Fitting a nanobody to an archaeal ArsR family regulator

The site on this ArsR family transcriptional regulator, from a Candidatus Bathyarchaeota archaeon, poses a mixed chemical problem. A loop with exposed aromatic rings lies among charged side chains, next to a partly hydrophobic helix. A binder has to cover the greasy surface while giving partners to the polar groups it buries.

Target: MLKILFGDNALTKILDFFLENRFWDYTKTDVAREAEVSRVQLYRVWPILEKLRIVKPSRKIGATVLYKANTESPIFKKLSELALEIASKAHEETIKEEEKVAVPVEA

Starting nanobody: QVQLQESGGGLVQAGGSLRLSCAASGSIFIILETGWYRQAPGKQRELVAAINSRGTSKYANSVKGRFTISRDNAANTVYLQMNSLKPEDTAVYYCNVLGYGRGRGDYDYWGQGTQVTVSS

Predicted complex (target, then binder):
């Protein structure tokens, strides 16, 4: 979603992860694994996500904190609206291409 | 407008299986994430399983290894295969869909629920 506009990098991978995974909470290690970023890249990005309240602590298991998408954050809401608009526009262009000719474009 | 149709509930013996379906119809065109919740009488609603737009699934510990969530993107349908059912699985099961409807922003849709009853 955000990767389409801003490119495929650590920040957009983590942002798209939380936009697509809102129901559960995750450790930072889980986020790095699932978003396919290195732990170093995650730790460099993470402070801004917390500062802008895009993510929030959910619970603590021992010393480990689990985090969740902060769906109530105004910044998160705007990111969600942008990501969905980007996805909606890309979907519309795909529909137009499929309606033109009966040649399959998918492998 | 978006409509969710849940189906597949019913009465089953312990050790049995059921498959729940959640079909989205109407103006929805992108499903972002789907979750199955359940609520037993006198208890709070709990998240059982969820699947995202990439097909990645996650489960509550109480159902891990017994339940499988899956998605058919062409049909806008999400399934919950429930195996090795126990009386403790008795609840109303709710589908919750986060998606994008045509002409509107993102929406959080809930089904009306389907009863699952597991007899001992």
């Amino acid at each position: 979603m955000l990767k389409i506009l801003f490119g495929d990098n650590a920040l957009t991978k983590i942002l798209d992860f939380f936009l697509e995974n809102r129901f559960w909470d995750y450790t930072k290690t889980d986020v790095a694994r699932e978003a396919e970023v290195s732990r170093v890249q995650l730790y460099r990005v993470w402070p801004i996500l917390e500062k802008l309240r895009i993510v929030k602590p959910s619970r603590k298991i021992g010393a480990t904190v689990l985090y969740k998408a902060n769906t109530e954050s105004p910044i998160f809401k705007k990111l969600s609206e942008l990501a969905l608009e980007i996805a909606s526009k890309a979907h519309e262009e795909t529909i137009k291409e499929e309606e033109k000719v009966a040649v399959p474009v998918e492998a | 407008q978006v409509q969710l149709q849940e189906s597949g509930g019913g009465l089953v013996q312990a050790g049995g299986s059921l498959r729940l379906s959640c079909a989205a119809s109407g103006s929805i065109f992108i499903i972002l994430e789907t979750g199955w919740y359940r609520q037993a009488p006198g208890k709070q609603r709990e998240l059982v399983a969820a699947i995202n737009s990439r097909g990645t699934s996650k489960y509550a510990n109480s159902v891990k290894g017994r339940f499988t969530i899956s998605r058919d993107n062409a049909a806008n349908t999400v399934y919950l295969q429930m195996n090795s059912l126990k009386p403790e699985d008795t609840a109303v099961y709710y589908c919750n869909v986060l998606g994008y409807g045509r002409g509107r922003g993102d929406y959080d849709y809930w089904g009306q629920g389907t009863q699952v009853t597991v007899s001992s």

All structures and outcomes here are computed predictions, untested by experiment. Numbering runs sequentially along each chain, without an antibody scheme. Changes are always in the binder, and each mutant is made from and compared with the incumbent, the best design so far.

1. Q: T34 in CDR1 grazes target F23, while in CDR2 N52 hydrogen-bonds to target N21 and K58 lies against target W24 and Y26. Does T34S+N52K+K58T weaken binding? A: Yes, the prediction drops sharply. No reliable binding geometry emerges. Losing both CDR2 contacts could explain this, but the three changes cannot be separated.

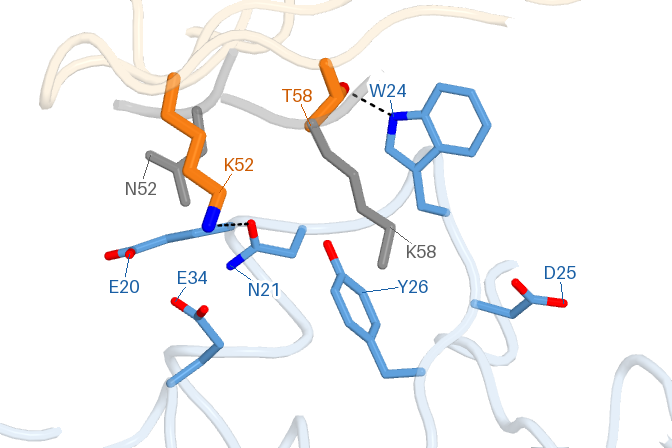
N52K and K58T near target N21, W24 and Y26, with old side chains gray, new ones orange and target residues blue. Here and below, any dashes link polar atoms that lie close in one sampled model; the text follows the consensus of the predictions, so the two can differ.

2. Q: K58 rests on target W24 and Y26, its neighbour Y59 skims that W24, and L98 in CDR3 meets target R22. With K58E+Y59R+L98F, is binding tightened or loosened? A: Greatly loosened, by the look of the prediction. The binder again has no dependable placement. Glutamate may suit the aromatic rings less than lysine, or phenylalanine may crowd the loop.

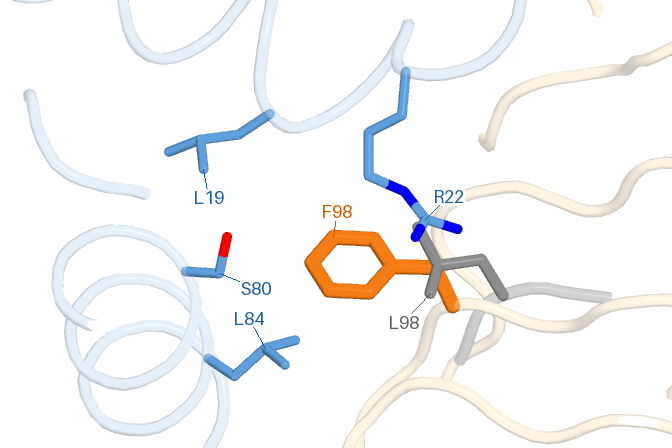
L98F with target L19, R22, S80 and L84.

3. Q: In CDR3, R104 has no lasting contact, while D106 forms a salt bridge with target R22, hydrogen-bonds to target S80 and touches target L84. What happens to binding in the R104Y+D106E variant? A: It is predicted to rise, and this mutant becomes the incumbent. E106 keeps only the S80 bond and Y104 has no steady partner here, so the contacts do not explain the gain.

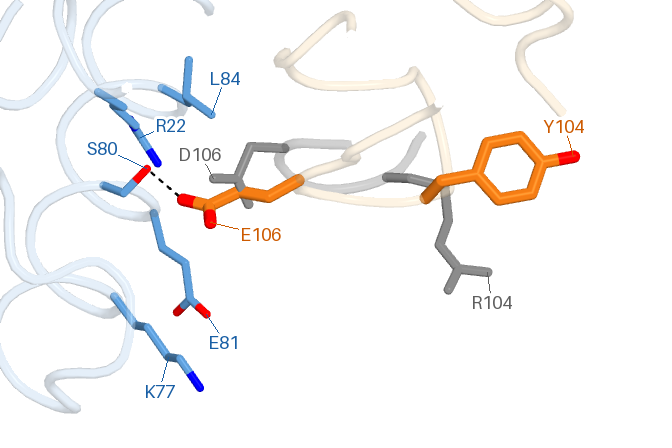
D106E and R104Y near target R22, S80 and L84.

4. Q: E33 in CDR1 sits against target N21 and F23 and hydrogen-bonds to the backbone of target R22 and F23. Does E33Q weaken binding? A: Yes, severely in the model. Q33 turns to target E20 and its backbone, and binder N52 loses its close fit with target N21. A carboxylate can accept hydrogen bonds at both oxygens, which probably suits consecutive backbone NH groups better than an amide does.

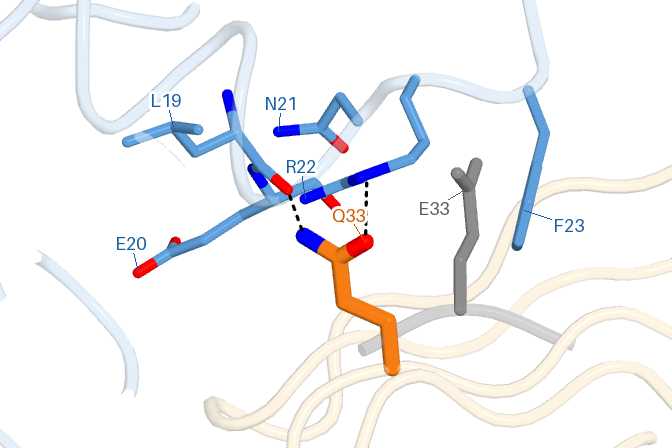
E33Q beside target E20, N21, R22 and F23.

5. Q: E33 holds that same backbone, and R54 in CDR2 forms a salt bridge with target E20. With E33T+R54Q, is binding tightened or loosened? A: Much loosened, as computed. T33 touches target E20 and F23 without the backbone bonds, and Q54 hardly reaches E20. The binder shifts, gaining hydrogen bonds from its S53 to target E20 but losing the one from its E106 to target S80. Threonine seems too short to replace glutamate, though the lost salt bridge may matter too.

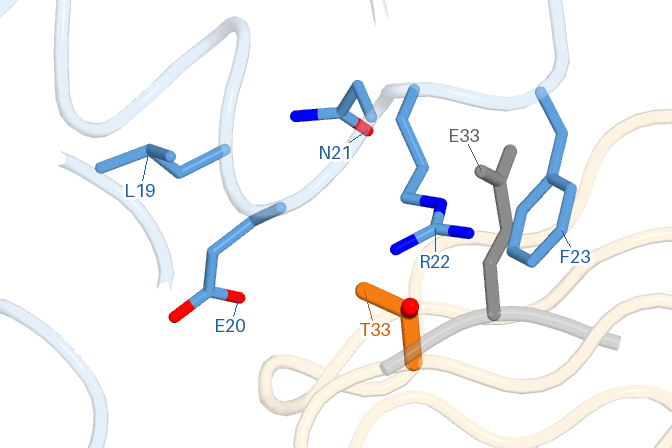
E33T beside target E20, R22 and F23.

6. Q: G35 in CDR1 brushes target F23, T56 in CDR2 brushes target E34, and Y100 in CDR3 leans on target L84. What happens to binding in the G35R+T56I+Y100E variant? A: Predicted binding falls steeply, with no credible arrangement of the complex. Arginine may not fit where glycine was, and a charge beside leucine could be costly.

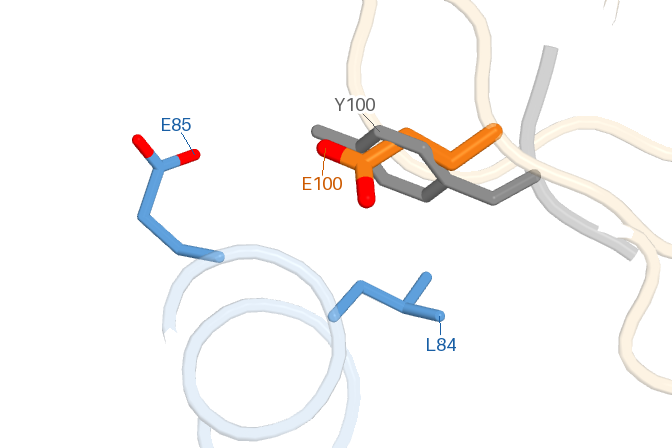
Y100E near target L84 and E85.

7. Q: F29 in CDR1 contacts target S88, E33 grips the loop backbone, and R54 pairs with target E20. Does F29L+E33Q+R54Y weaken binding? A: Yes, the model says so. L29 has no steady contact, Q33 bonds to the backbone of target L19 and R22, and Y54 lies against target M1 and E20. Binder N52 releases target N21. New polar contacts from binder S53 and K58 may explain why the loss is smaller than with E33Q alone.

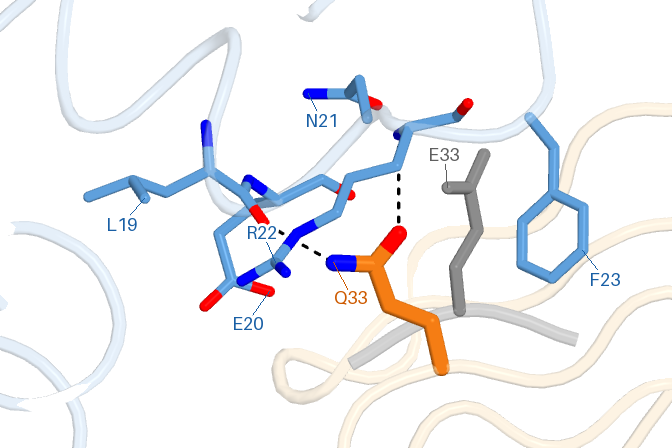
E33Q with target L19, E20 and R22.

8. Q: S53 in CDR2 grazes target E20, and E106 hydrogen-bonds to target S80. With S53G+E106D, is binding tightened or loosened? A: Loosened, going by the prediction. Neither new residue holds a contact, and binder L98 leaves target F23. Aspartate reached S80 in the starting design, so length alone is an incomplete explanation, and the more flexible glycine may contribute.

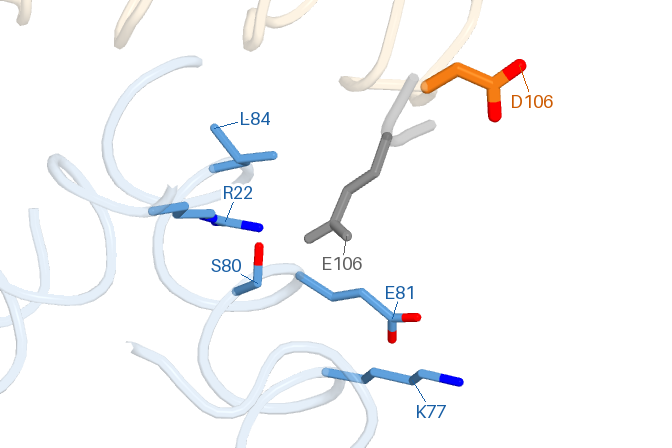
E106D near target R22, S80 and L84.

9. Q: Y100 rests on target L84 alone. What happens to binding in the Y100W variant? A: It is expected to go up, and W100 joins the incumbent. Tryptophan spans target M1, A83, L84 and A87, although binder L32 gives up M1. The larger ring probably covers this hydrophobic patch more completely.

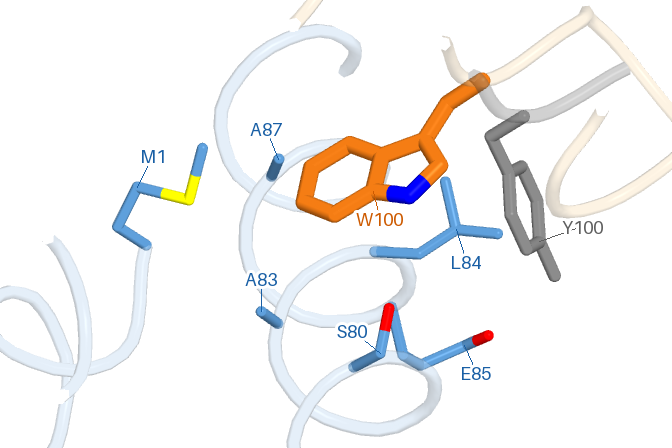
Y100W against target M1, A83, L84 and A87.

10. Q: I30 in CDR1 skims target A87, T56 skims target E34, and D108 in CDR3 has no stable partner. Does I30R+T56S+D108N weaken binding? A: No, it strengthens predicted binding, and all three changes carry forward. S56 hydrogen-bonds to target E34, and binder K58 gains a backbone hydrogen bond with target W24. R30 only brushes target M1 and A87, and N108 stays free. The new bonds are a plausible cause, but no change is tested alone.

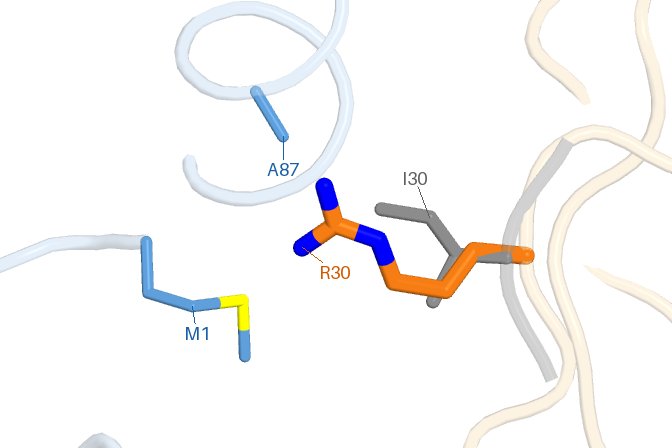
I30R near target M1 and A87.

11. Q: W100 now covers target M1, A83 and L84. With W100Y, is binding tightened or loosened? A: Loosened, the model suggests. Tyrosine keeps only L84, and the backbone bond between binder K58 and target W24 disappears. This reversal supports the idea that the broader ring matters.

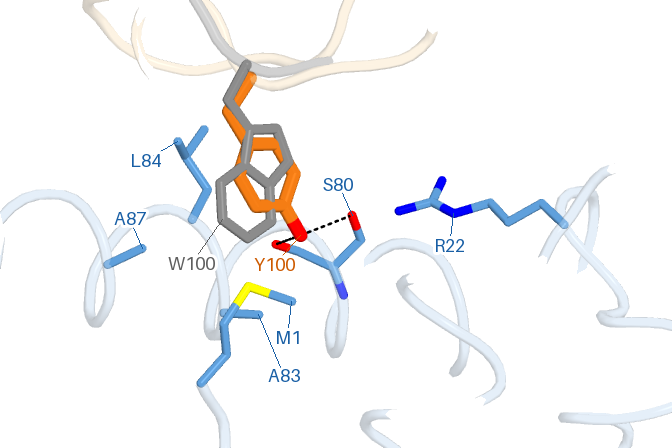
W100Y near target M1, A83 and L84.

12. Q: G35 lies just within reach of target F23, S56 bonds to target E34, and G105 in CDR3 grazes target L84. What happens to binding in the G35S+S56R+G105A variant? A: It likely plunges, according to the model. R56 forms a salt bridge with target E34 but approaches the like-charged target R33. S35 has no steady contact and A105 still only grazes L84. Binder L47 and A50 lose target F23, so disturbed packing or repulsion may outweigh the new bridge.

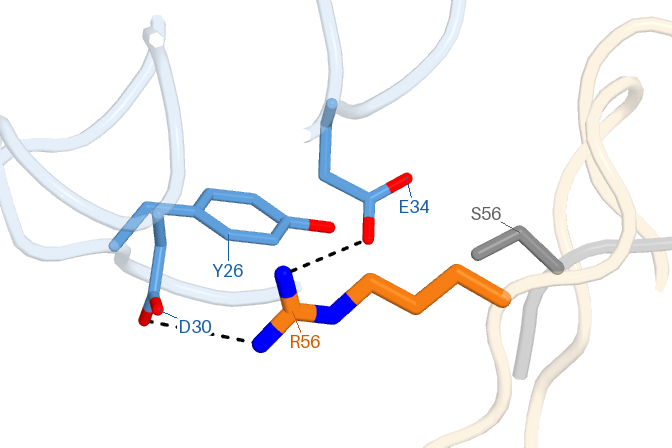
S56R near target Y26, D30 and E34.

13. Q: W100 spans its hydrophobic patch, while G103 in CDR3 makes no regular contact. Does W100Y+G103D weaken binding? A: Yes, heavily in the prediction. Y100 retains only target L84, D103 finds no partner, and binder F29 slips off L84. The loss exceeds that of W100Y alone, perhaps because the loop needs glycine's flexibility or tolerates the charge poorly.

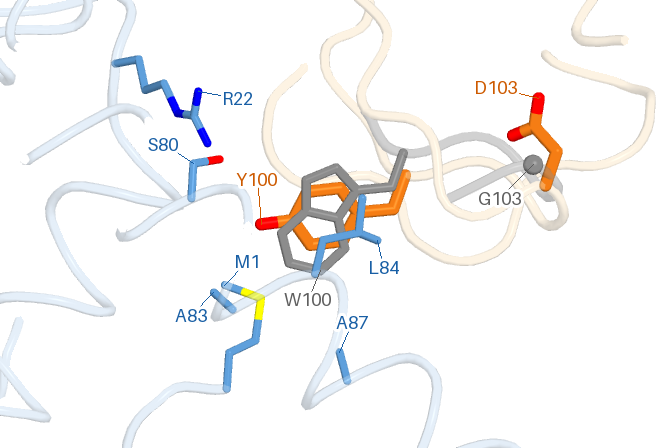
W100Y and G103D near target M1, A83 and L84.

14. Q: F29 lies along target L84, A87, S88 and H91, and N52 bonds to target N21. With F29T+N52T, is binding tightened or loosened? A: Loosened, as modelled. T29 reaches only target H91, and T52 moves to target Y26. Threonine apparently replaces neither the ring's breadth nor the amide's hydrogen bond, though their shares of the loss are unknown.

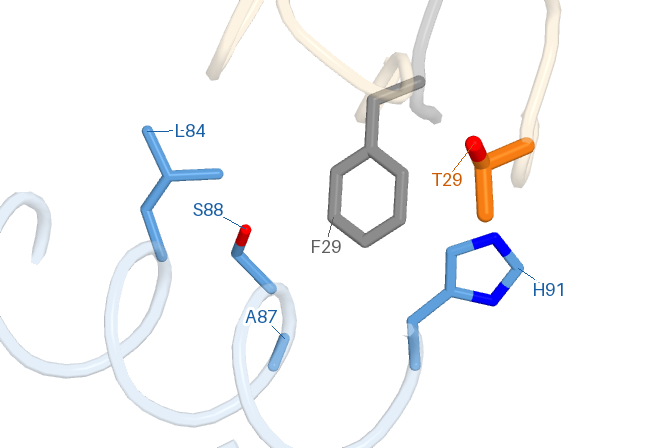
F29T beside target L84, A87, S88 and H91.

15. Q: R30 lightly touches target M1 and A87, and T34 lightly touches target F23. What happens to binding in the R30P+T34S variant? A: Computed binding goes far down. S34 still skims F23. P30 settles onto target L84 and A87, but binder F29 loses both, along with target S88. Proline may reshape CDR1 and displace the more useful ring.

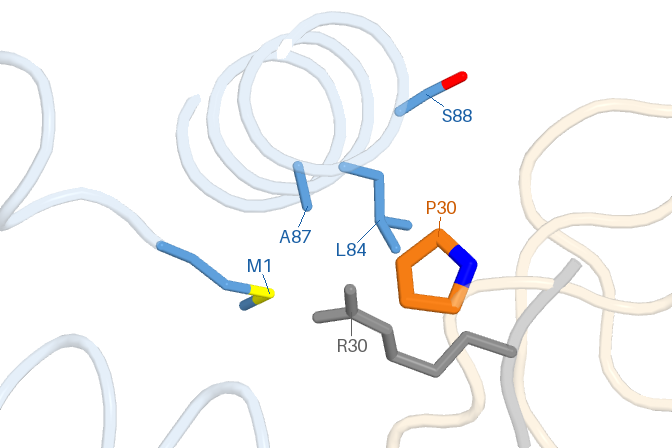
R30P near target L84, A87 and S88.

16. Q: W100 covers target M1, A83 and L84, Y104 now touches target S88 and hydrogen-bonds to target E92, and G105 skims target L84. Does W100Y+Y104R+G105R weaken binding? A: Yes, by a wide predicted margin. Y100 contacts target L84, A87 and S88, while both arginines merely brush L84. The drop is larger than with W100Y alone, possibly because Y104's contacts vanish and two charges approach a hydrophobic surface.

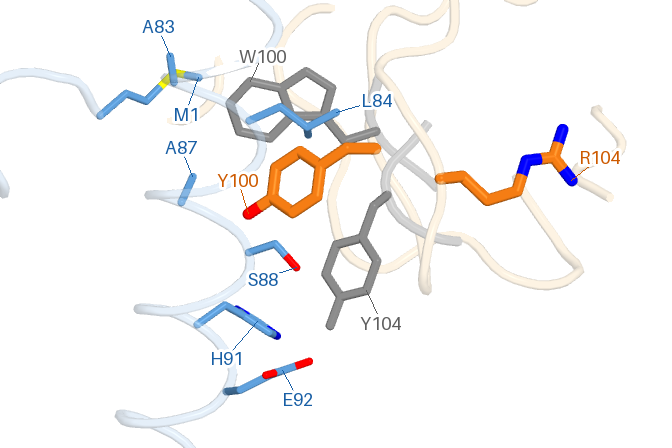
W100Y and Y104R near target L84, S88 and E92.

17. Q: W100 sits on target M1, A83 and L84. With W100D, is binding tightened or loosened? A: Drastically loosened, by the look of the model. D100 touches only L84, and binder F29 loses target L84, A87 and S88. A small charged group probably leaves the patch uncovered and unsettles the nearby ring.

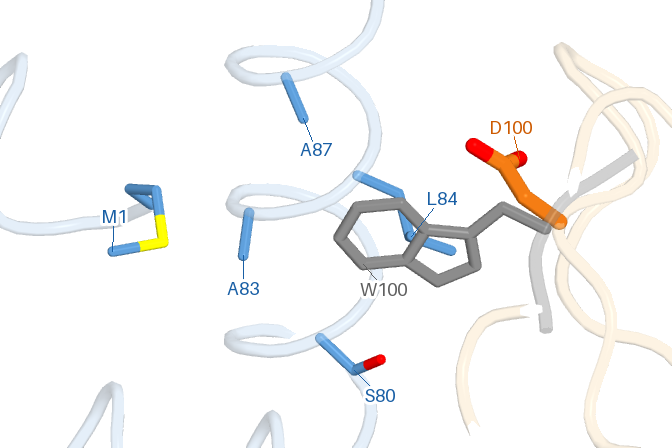
W100D near target M1, A83 and L84.

The best design is mutant 10, carrying I30R+T56S+Y100W+R104Y+D106E+D108N. It has a confidently modelled interface and is predicted to bind far better than the start.

Final nanobody: QVQLQESGGGLVQAGGSLRLSCAASGSIFRILETGWYRQAPGKQRELVAAINSRGSSKYANSVKGRFTISRDNAANTVYLQMNSLKPEDTAVYYCNVLGWGRGYGEYNYWGQGTQVTVSS

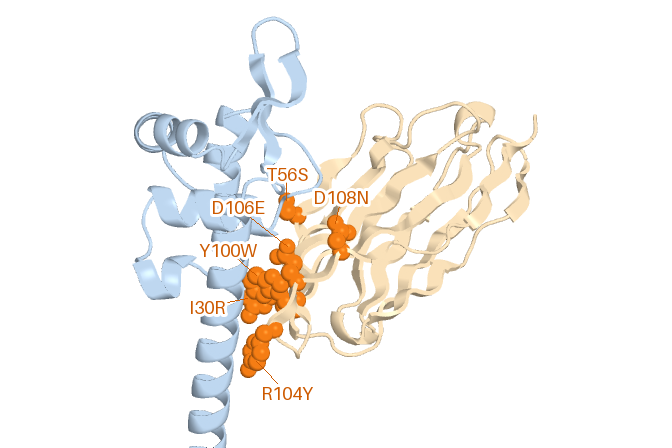
The final complex, target pale blue and binder pale orange, with side chains that differ from the start as orange spheres.

At the target's loop, the predictions favor glutamate at binder position 33 for the backbone of R22 and F23, and an amide at 52 for N21. Binder L47, A50, N96 and L98 surround target F23, and K58 meets target W24. A small hydroxyl at 56 reaches target E34.

Along the helix they favor broad aromatic rings: binder W100 over target M1, A83 and L84, F29 along target L84 to H91, and Y104 at target S88 and E92. Binder E106 links target R22 and S80. Single changes support E33 and W100 directly, while the other preferences rest on contacts and combined changes.

The predictions argue against losing the carboxylate at 33, against a smaller or acidic residue at 100, and against replacing G103 with aspartate. With less certainty, they also disfavor proline at 30, arginine at 56 and substitutes for the glycines at 35 and 105.